# Editing a minibinder against enamine/imine deaminase

The target is enamine/imine deaminase from Planctomycetota.

Target sequence: MRQSVHVSVSTHGPRRLASTGSPWEPKAGYSRAVRIGGTIAVTGTIGLEPDGSLAPTAGGQARRALAIVVASIEALGGQASDVIRTRIYVTDIGRFEEVAAEHAEVFAAIRPALTMVEVSRLILPGALVEVEADAVVLEG

Starting binder: MYSKEELIKMFEEVIKGSEEADESGESDIEYYDYILFVNVTIYKYLEENGVENAEKVPPKNLKEKLEELQ

All structures and outcomes here are computed, not measured, with each effect reflecting how a structure prediction model rates the interface.

## Along the binder's second helix

Round 1: what does F37H+E55Q do to the starting binder?

Result: predicted binding is far weaker. Originally, F37 rests against the target's P23 and W24, and E55 against its P125. The model cannot place the variant reliably. Polar histidine may suit those greasy rings less than phenylalanine does, though the edits are not tested separately.

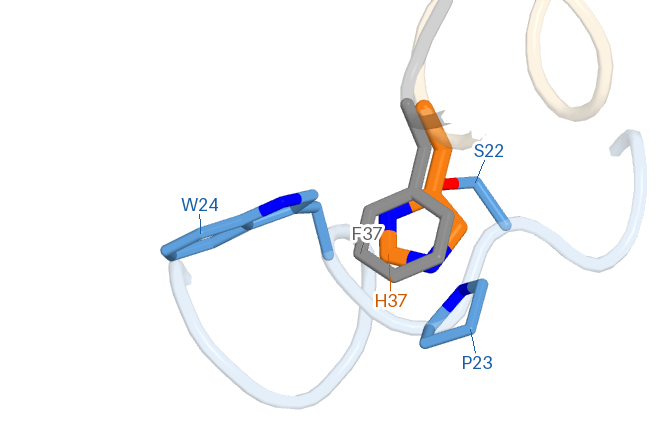
F37H beside the target's P23 and W24, with old side chains gray, new ones orange and target residues blue. Here and below, any dashes link polar atoms that lie close in one sampled model; some don't hold up in repeat predictions, and the text doesn't count them.

Round 2: how does D33Y+N39L fare?

Result: the design is far less likely to bind, by the model. The binder's D33 forms a salt bridge with the target's R32 and hydrogen-bonds to its T20 and Y30, while N39 bonds to the target's G52 backbone. No dependable pose emerges, perhaps because tyrosine lacks the charge and leucine cannot offer a side-chain hydrogen bond.

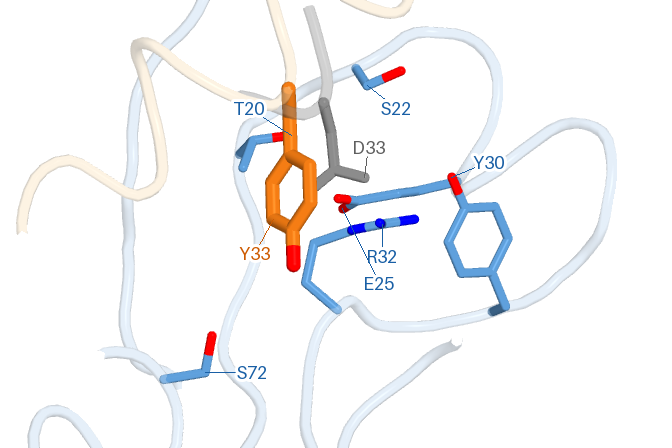
D33Y near the target's T20, Y30 and R32.

Round 3: what happens with D22Y+Y34Q?

Result: the modelled interaction gets much stronger, and this becomes the running best. In the first helix, Y22 reaches the target's P50, where aspartate made no steady contact, and S18 gains a bond to that proline's backbone. Position 34 leaves the target's M1 and only grazes its T20 to S22. An aromatic ring on proline is a plausible benefit, but either edit could be responsible.

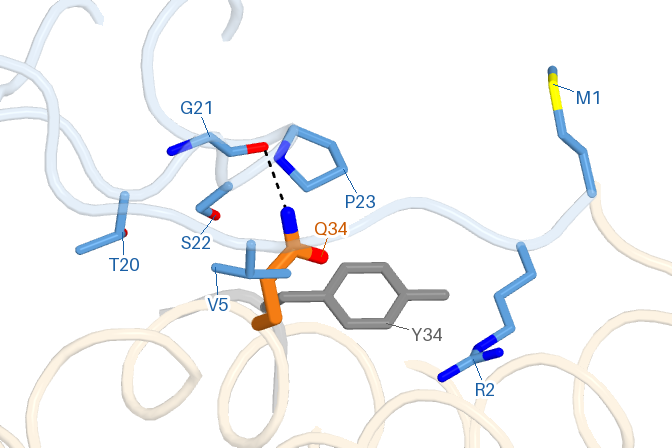
Y34Q near the target's M1, T20, G21 and S22.

Round 4: where does I29S+Y31H+Y32F lead?

Result: it scores far below the running best. The binder's I29 nestles among the target's V7, I68, A71 and S72, a patch that small, polar serine hardly reaches. Without its hydroxyl, the binder's F32 loses the bond to the target's I46 backbone, along with packing on T45, I46 and L48. Both losses probably matter, while position 31 has no lasting contact either way.

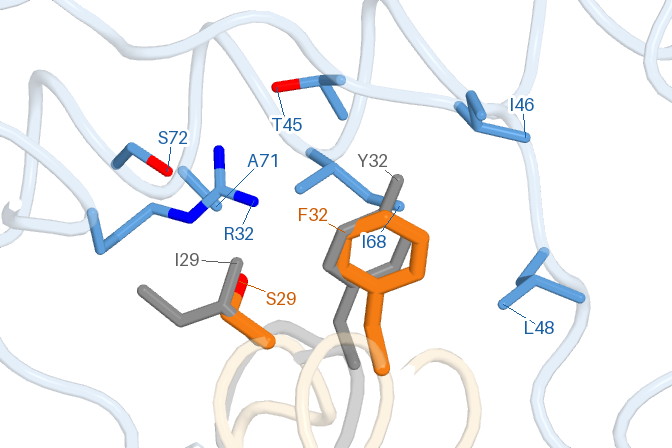
Y32F and I29S near the target's I46, L48, I68 and A71.

## Around the target's T20 and R32

Round 5: what comes of D33E+K60N?

Result: the design is predicted to bind worse. The longer E33 keeps the salt bridge to the target's R32, but trades a hydrogen bond with T20 for one with Y30 and sits near the negative E25. In the third helix, N60 meets the target's S53, which lysine only brushed. Charge alone may not be enough at position 33.

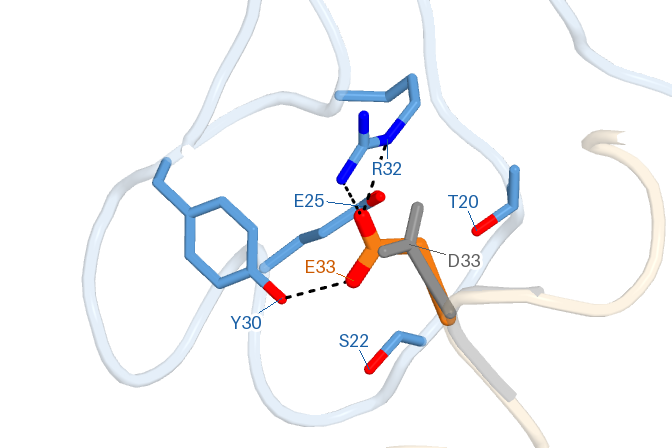
D33E among the target's T20, E25, Y30 and R32.

Round 6: does D28P+Q34R make a difference?

Result: predicted binding is about the same, so the running best stays. In the binder's loop, P28 gives up aspartate's salt bridge to the target's R64 and leans on A71 instead. R34 settles against the target's G21. The bridge seems dispensable, unless the new packing compensates.

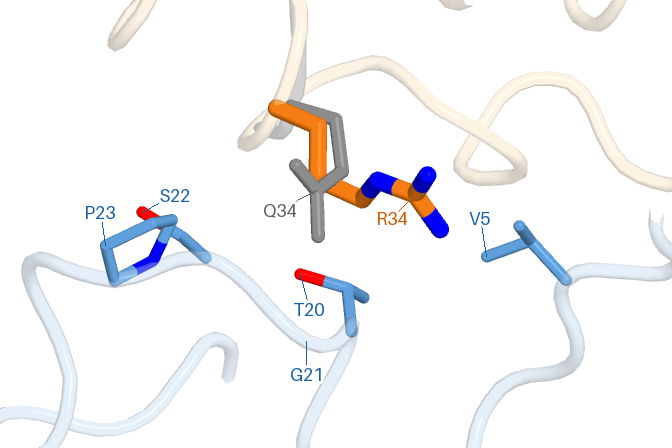
Q34R beside the target's T20, G21 and S22.

Round 7: what about D33E+E55K+P59K?

Result: the modelled interaction gets far weaker. Before the edits, D33 holds the target's T20 and R32, E55 touches its P125, and P59 its L54. The variant has no trustworthy placement. The drop exceeds round 5's, which also included D33E, so the added lysines may contribute.

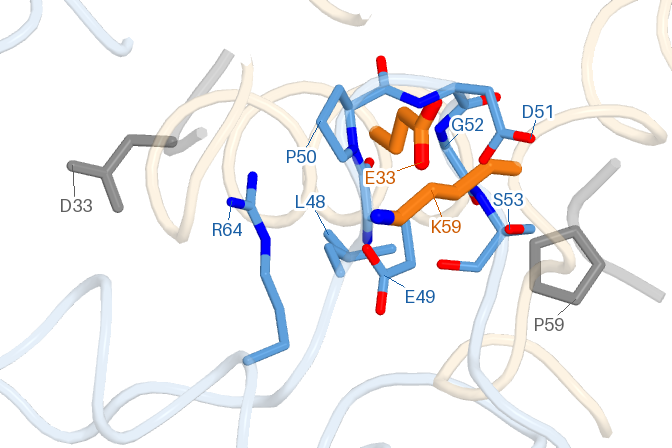
D33E and P59K laid onto the earlier design's pose, with the target's L48 to S53 and R64.

Round 8: how does the model judge M1I+D33N+Y43F?

Result: the variant is predicted to bind much worse. N33 hydrogen-bonds to the target's T20, E25 and R32, but a neutral amide cannot form the salt bridge. F43 keeps the target's P125 and lets go of L124, while the binder's first residue hardly participates before or after. The missing charge is a likely contributor.

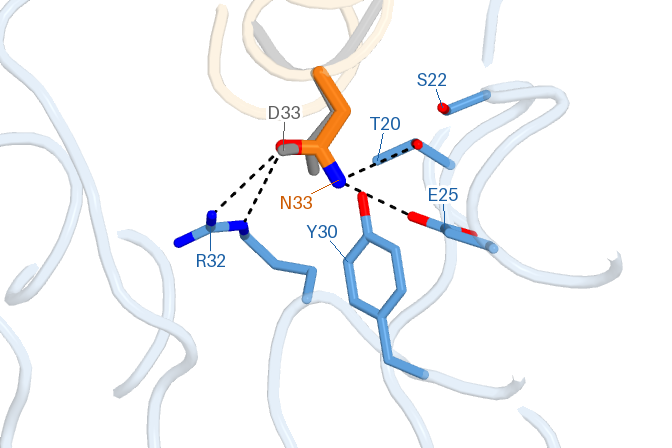
D33N among the target's T20, E25 and R32.

## The target's I46 to D51 stretch and nearby contacts

Round 9: what follows from I15L+Y31A+L36N?

Result: predicted binding is far weaker. The binder's L36 fits among the target's W24, I46, L48 and L124, whereas N36 retains only L48. L15 loosens the contact with the target's D51, and A31 merely skims its V5. Putting a polar amide in a hydrophobic pocket looks like the main cost.

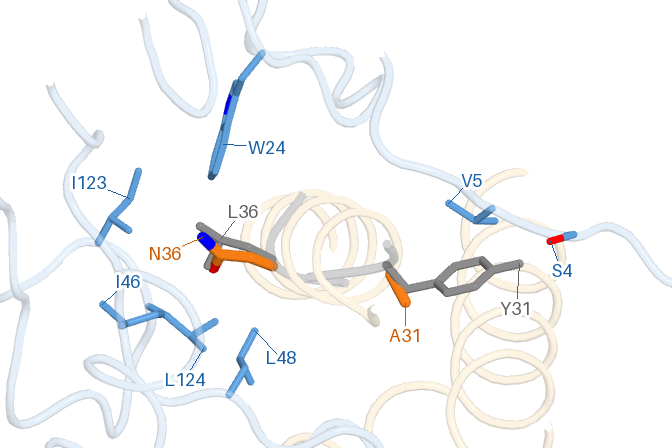
L36N and Y31A with the target's V5, W24, I46, L48 and L124.

Round 10: what is the effect of E19L+Y32H?

Result: the design is more likely to bind, by the model, and becomes the running best. L19 removes a negative charge beside the target's D51 and packs against both P50 and D51. The binder's H32 packs less widely than tyrosine, but bonds to the target's backbone at L48 as well as I46. Relieved repulsion and the added bond could each help.

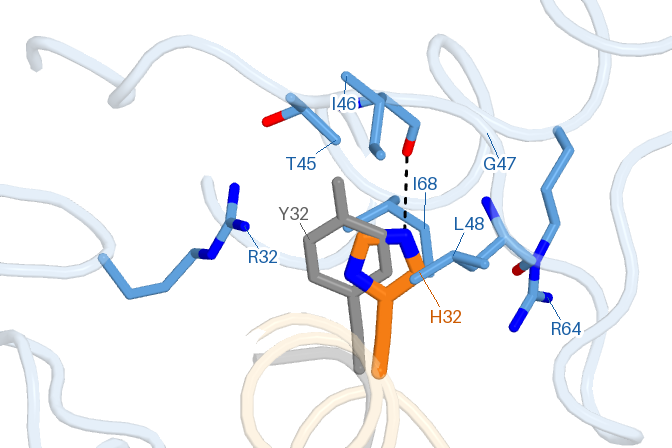
Y32H beside the target's I46, L48 and I68.

Round 11: what does E30A+H32Y change?

Result: it scores level with the running best and is not kept. The binder's A30 adds the target's V5 and V7 to its contacts with H6 and T20. Tyrosine returns to position 32, dropping the L48 backbone bond but keeping the one to I46 and packing more broadly. Either ring seems workable, hinting that L19 matters in round 10, though A30 clouds the comparison.

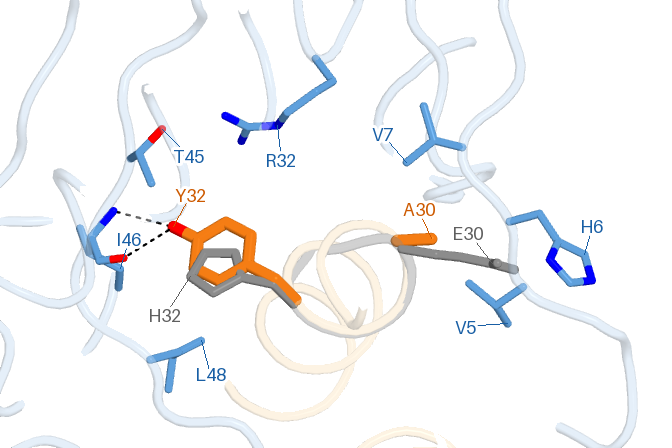
H32Y and E30A with the target's V5, H6, I46 and L48.

Round 12: how does E26Y+D28E+I35V compare?

Result: the modelled interaction is essentially unchanged, and the edits are set aside. Y26 finds the target's Q3, E28 preserves the R64 salt bridge, and the smaller V35 keeps L48 while leaving G52. The binder's H32 loses its L48 backbone bond. These positions appear to have some latitude.

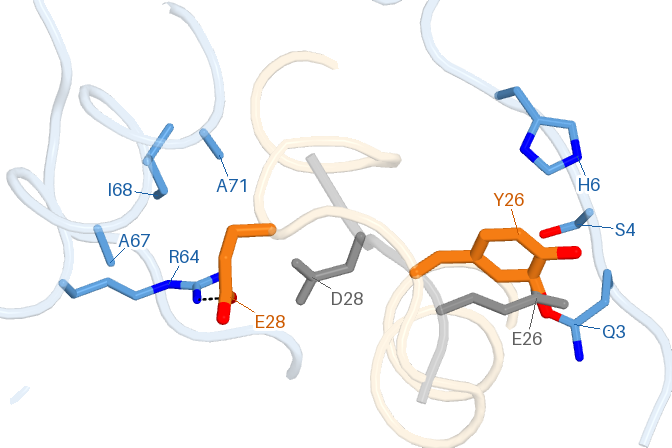
D28E and E26Y near the target's Q3, R64 and A71, with the old binder laid onto the new pose.

## Both ends of the second helix

Round 13: what happens with I29A+D33Q?

Result: the design is much less likely to bind, by the model, which finds no convincing pose. Alanine offers little of isoleucine's bulk for the target's V7, I68 and A71, and glutamine has no charge to pair with its R32. Either could explain the drop, echoing rounds 4 and 8.

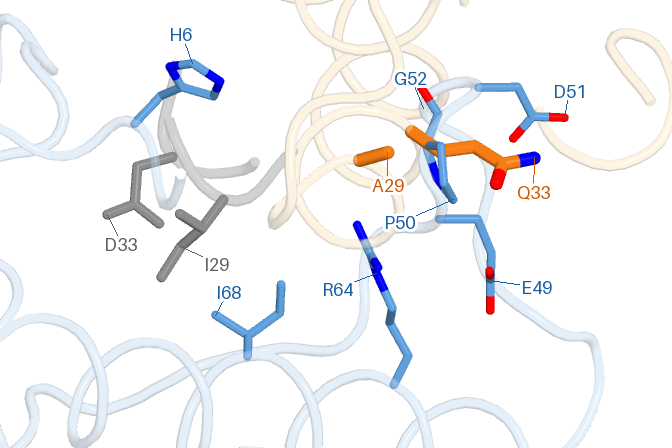
I29A and D33Q laid onto the earlier design's pose, with the target's H6, P50, R64 and I68.

Round 14: where does S18E+D28N leave the design?

Result: predicted binding is weaker. The salt bridge to the target's R64 passes from D28 to E18, leaving N28 without a stable partner, and serine's bond to the target's P50 backbone disappears. Since round 6 tolerates losing the bridge, that backbone bond may be the more important casualty.

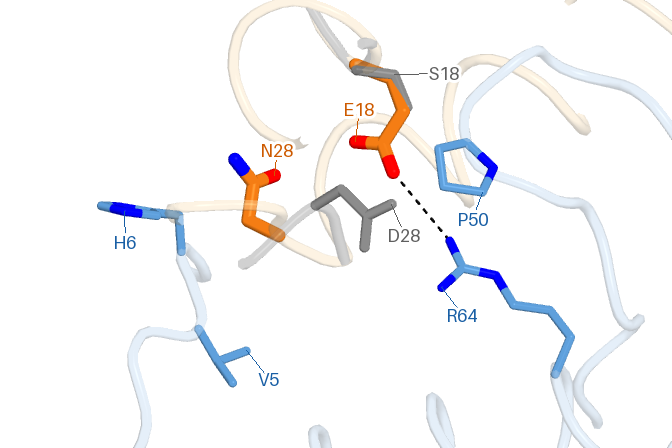
D28N and S18E near the target's P50 and R64.

Round 15: what does N39A+V40I bring?

Result: it scores far below the running best. Beforehand, N39 lightly touches the target's L48, G52 and L124, while V40 sits against its W24, I123 and L124. The variant's placement is uncertain, and the old contacts do not explain so large a drop from such modest edits.

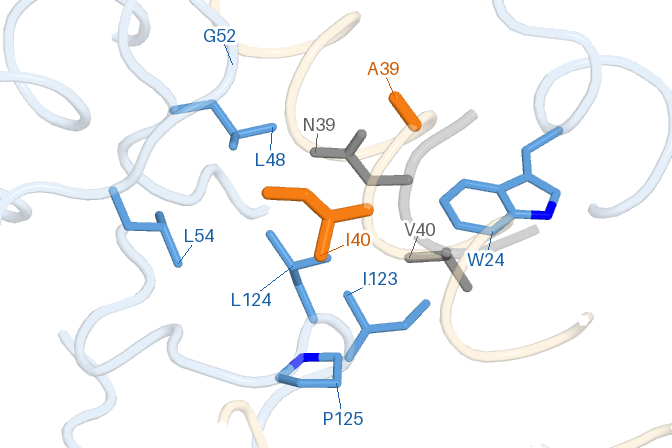
V40I and N39A laid onto the earlier design's pose, near the target's W24, G52 and L124.

Round 16: how does Y22F+E26K+D33N turn out?

Result: the modelled interaction gets weaker. F22 still lies on the target's P50, and K26 loses only a faint contact with its H6. N33 bonds to the target's E25 and R32 but forfeits the salt bridge and the T20 hydrogen bond, making it the leading suspect.

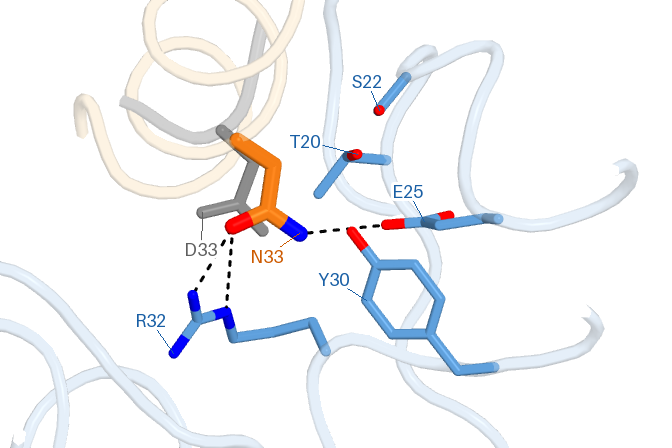
D33N beside the target's T20, E25 and R32.

Round 17: does E30D+V40F shift the prediction?

Result: the design is predicted to bind about as well, and the running best stands. D30 gains a bond to the target's H6 backbone. F40 keeps the target's W24 and I123 but leaves L124, which the binder's N39 now packs against. Position 40 can apparently take a large ring, so bulk alone is unlikely to explain round 15.

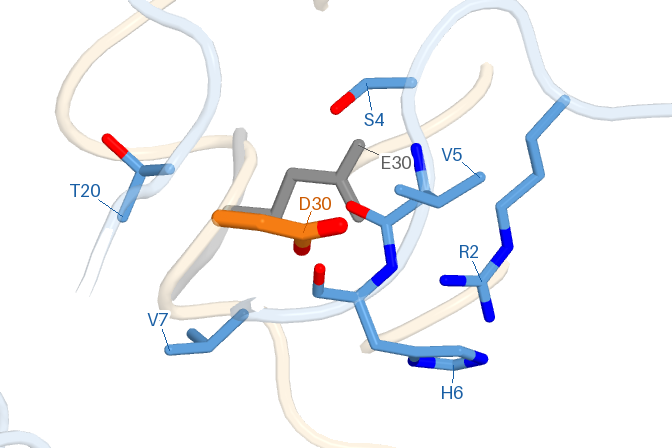
E30D near the target's V5, H6 and T20.

Round 18: what comes of S24K+I35T+N39H?

Result: predicted binding is stronger, and all three edits are kept. Where asparagine made only glancing contact, H39 packs against the target's L48 and L124 and bonds to its G52 backbone. T35 retains the L48 contact, and the binder's position 24 stays clear of the target. Histidine's mix of ring and polar nitrogen is the likeliest source of the gain, though it is not tested alone.

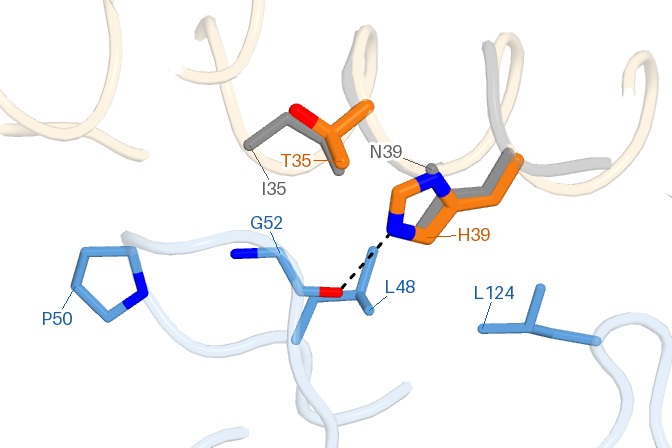
N39H and I35T beside the target's L48, G52 and L124.

## What this target wants from a binder

The best design overall comes from round 18 and carries E19L+D22Y+S24K+Y32H+Y34Q+I35T+N39H. It is predicted to bind far better than the start, with a confidently modelled interface.

Final binder: MYSKEELIKMFEEVIKGSLEAYEKGESDIEYHDQTLFVHVTIYKYLEENGVENAEKVPPKNLKEKLEELQ

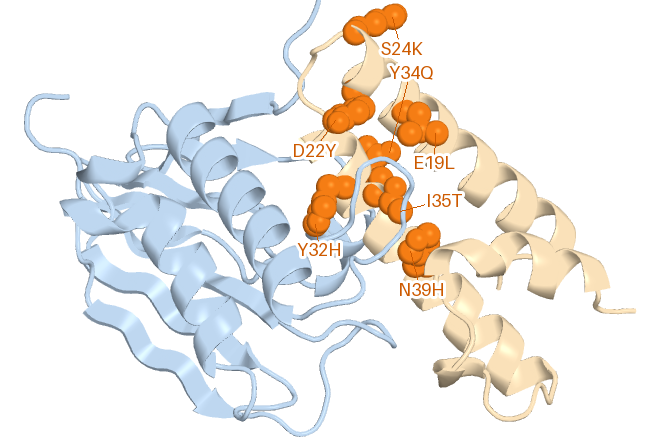
The final complex, with the target pale blue, the binder pale orange and side chains that differ from the start as orange spheres.

Because every round combines edits, preferences at single positions are inferences. The predictions favor a second helix with hydrophobic anchors: I29 against the target's I68 and A71, and L36, F37 and V40 around its W24 and L124. They favor a short, negative D33 at the target's T20 and R32. They also favor side chains that both pack and bond to the target's backbone, namely histidine or tyrosine at binder position 32 and histidine at 39.

In the first helix, the model prefers S18, a neutral L19 and an aromatic residue at 22, facing the target's P50 and D51. Binder positions 26, 30 and 35 look more forgiving. The predictions argue against replacing D33, putting small or polar residues at 29 or 36, and removing the hydrogen-bonding groups at 32 or 39.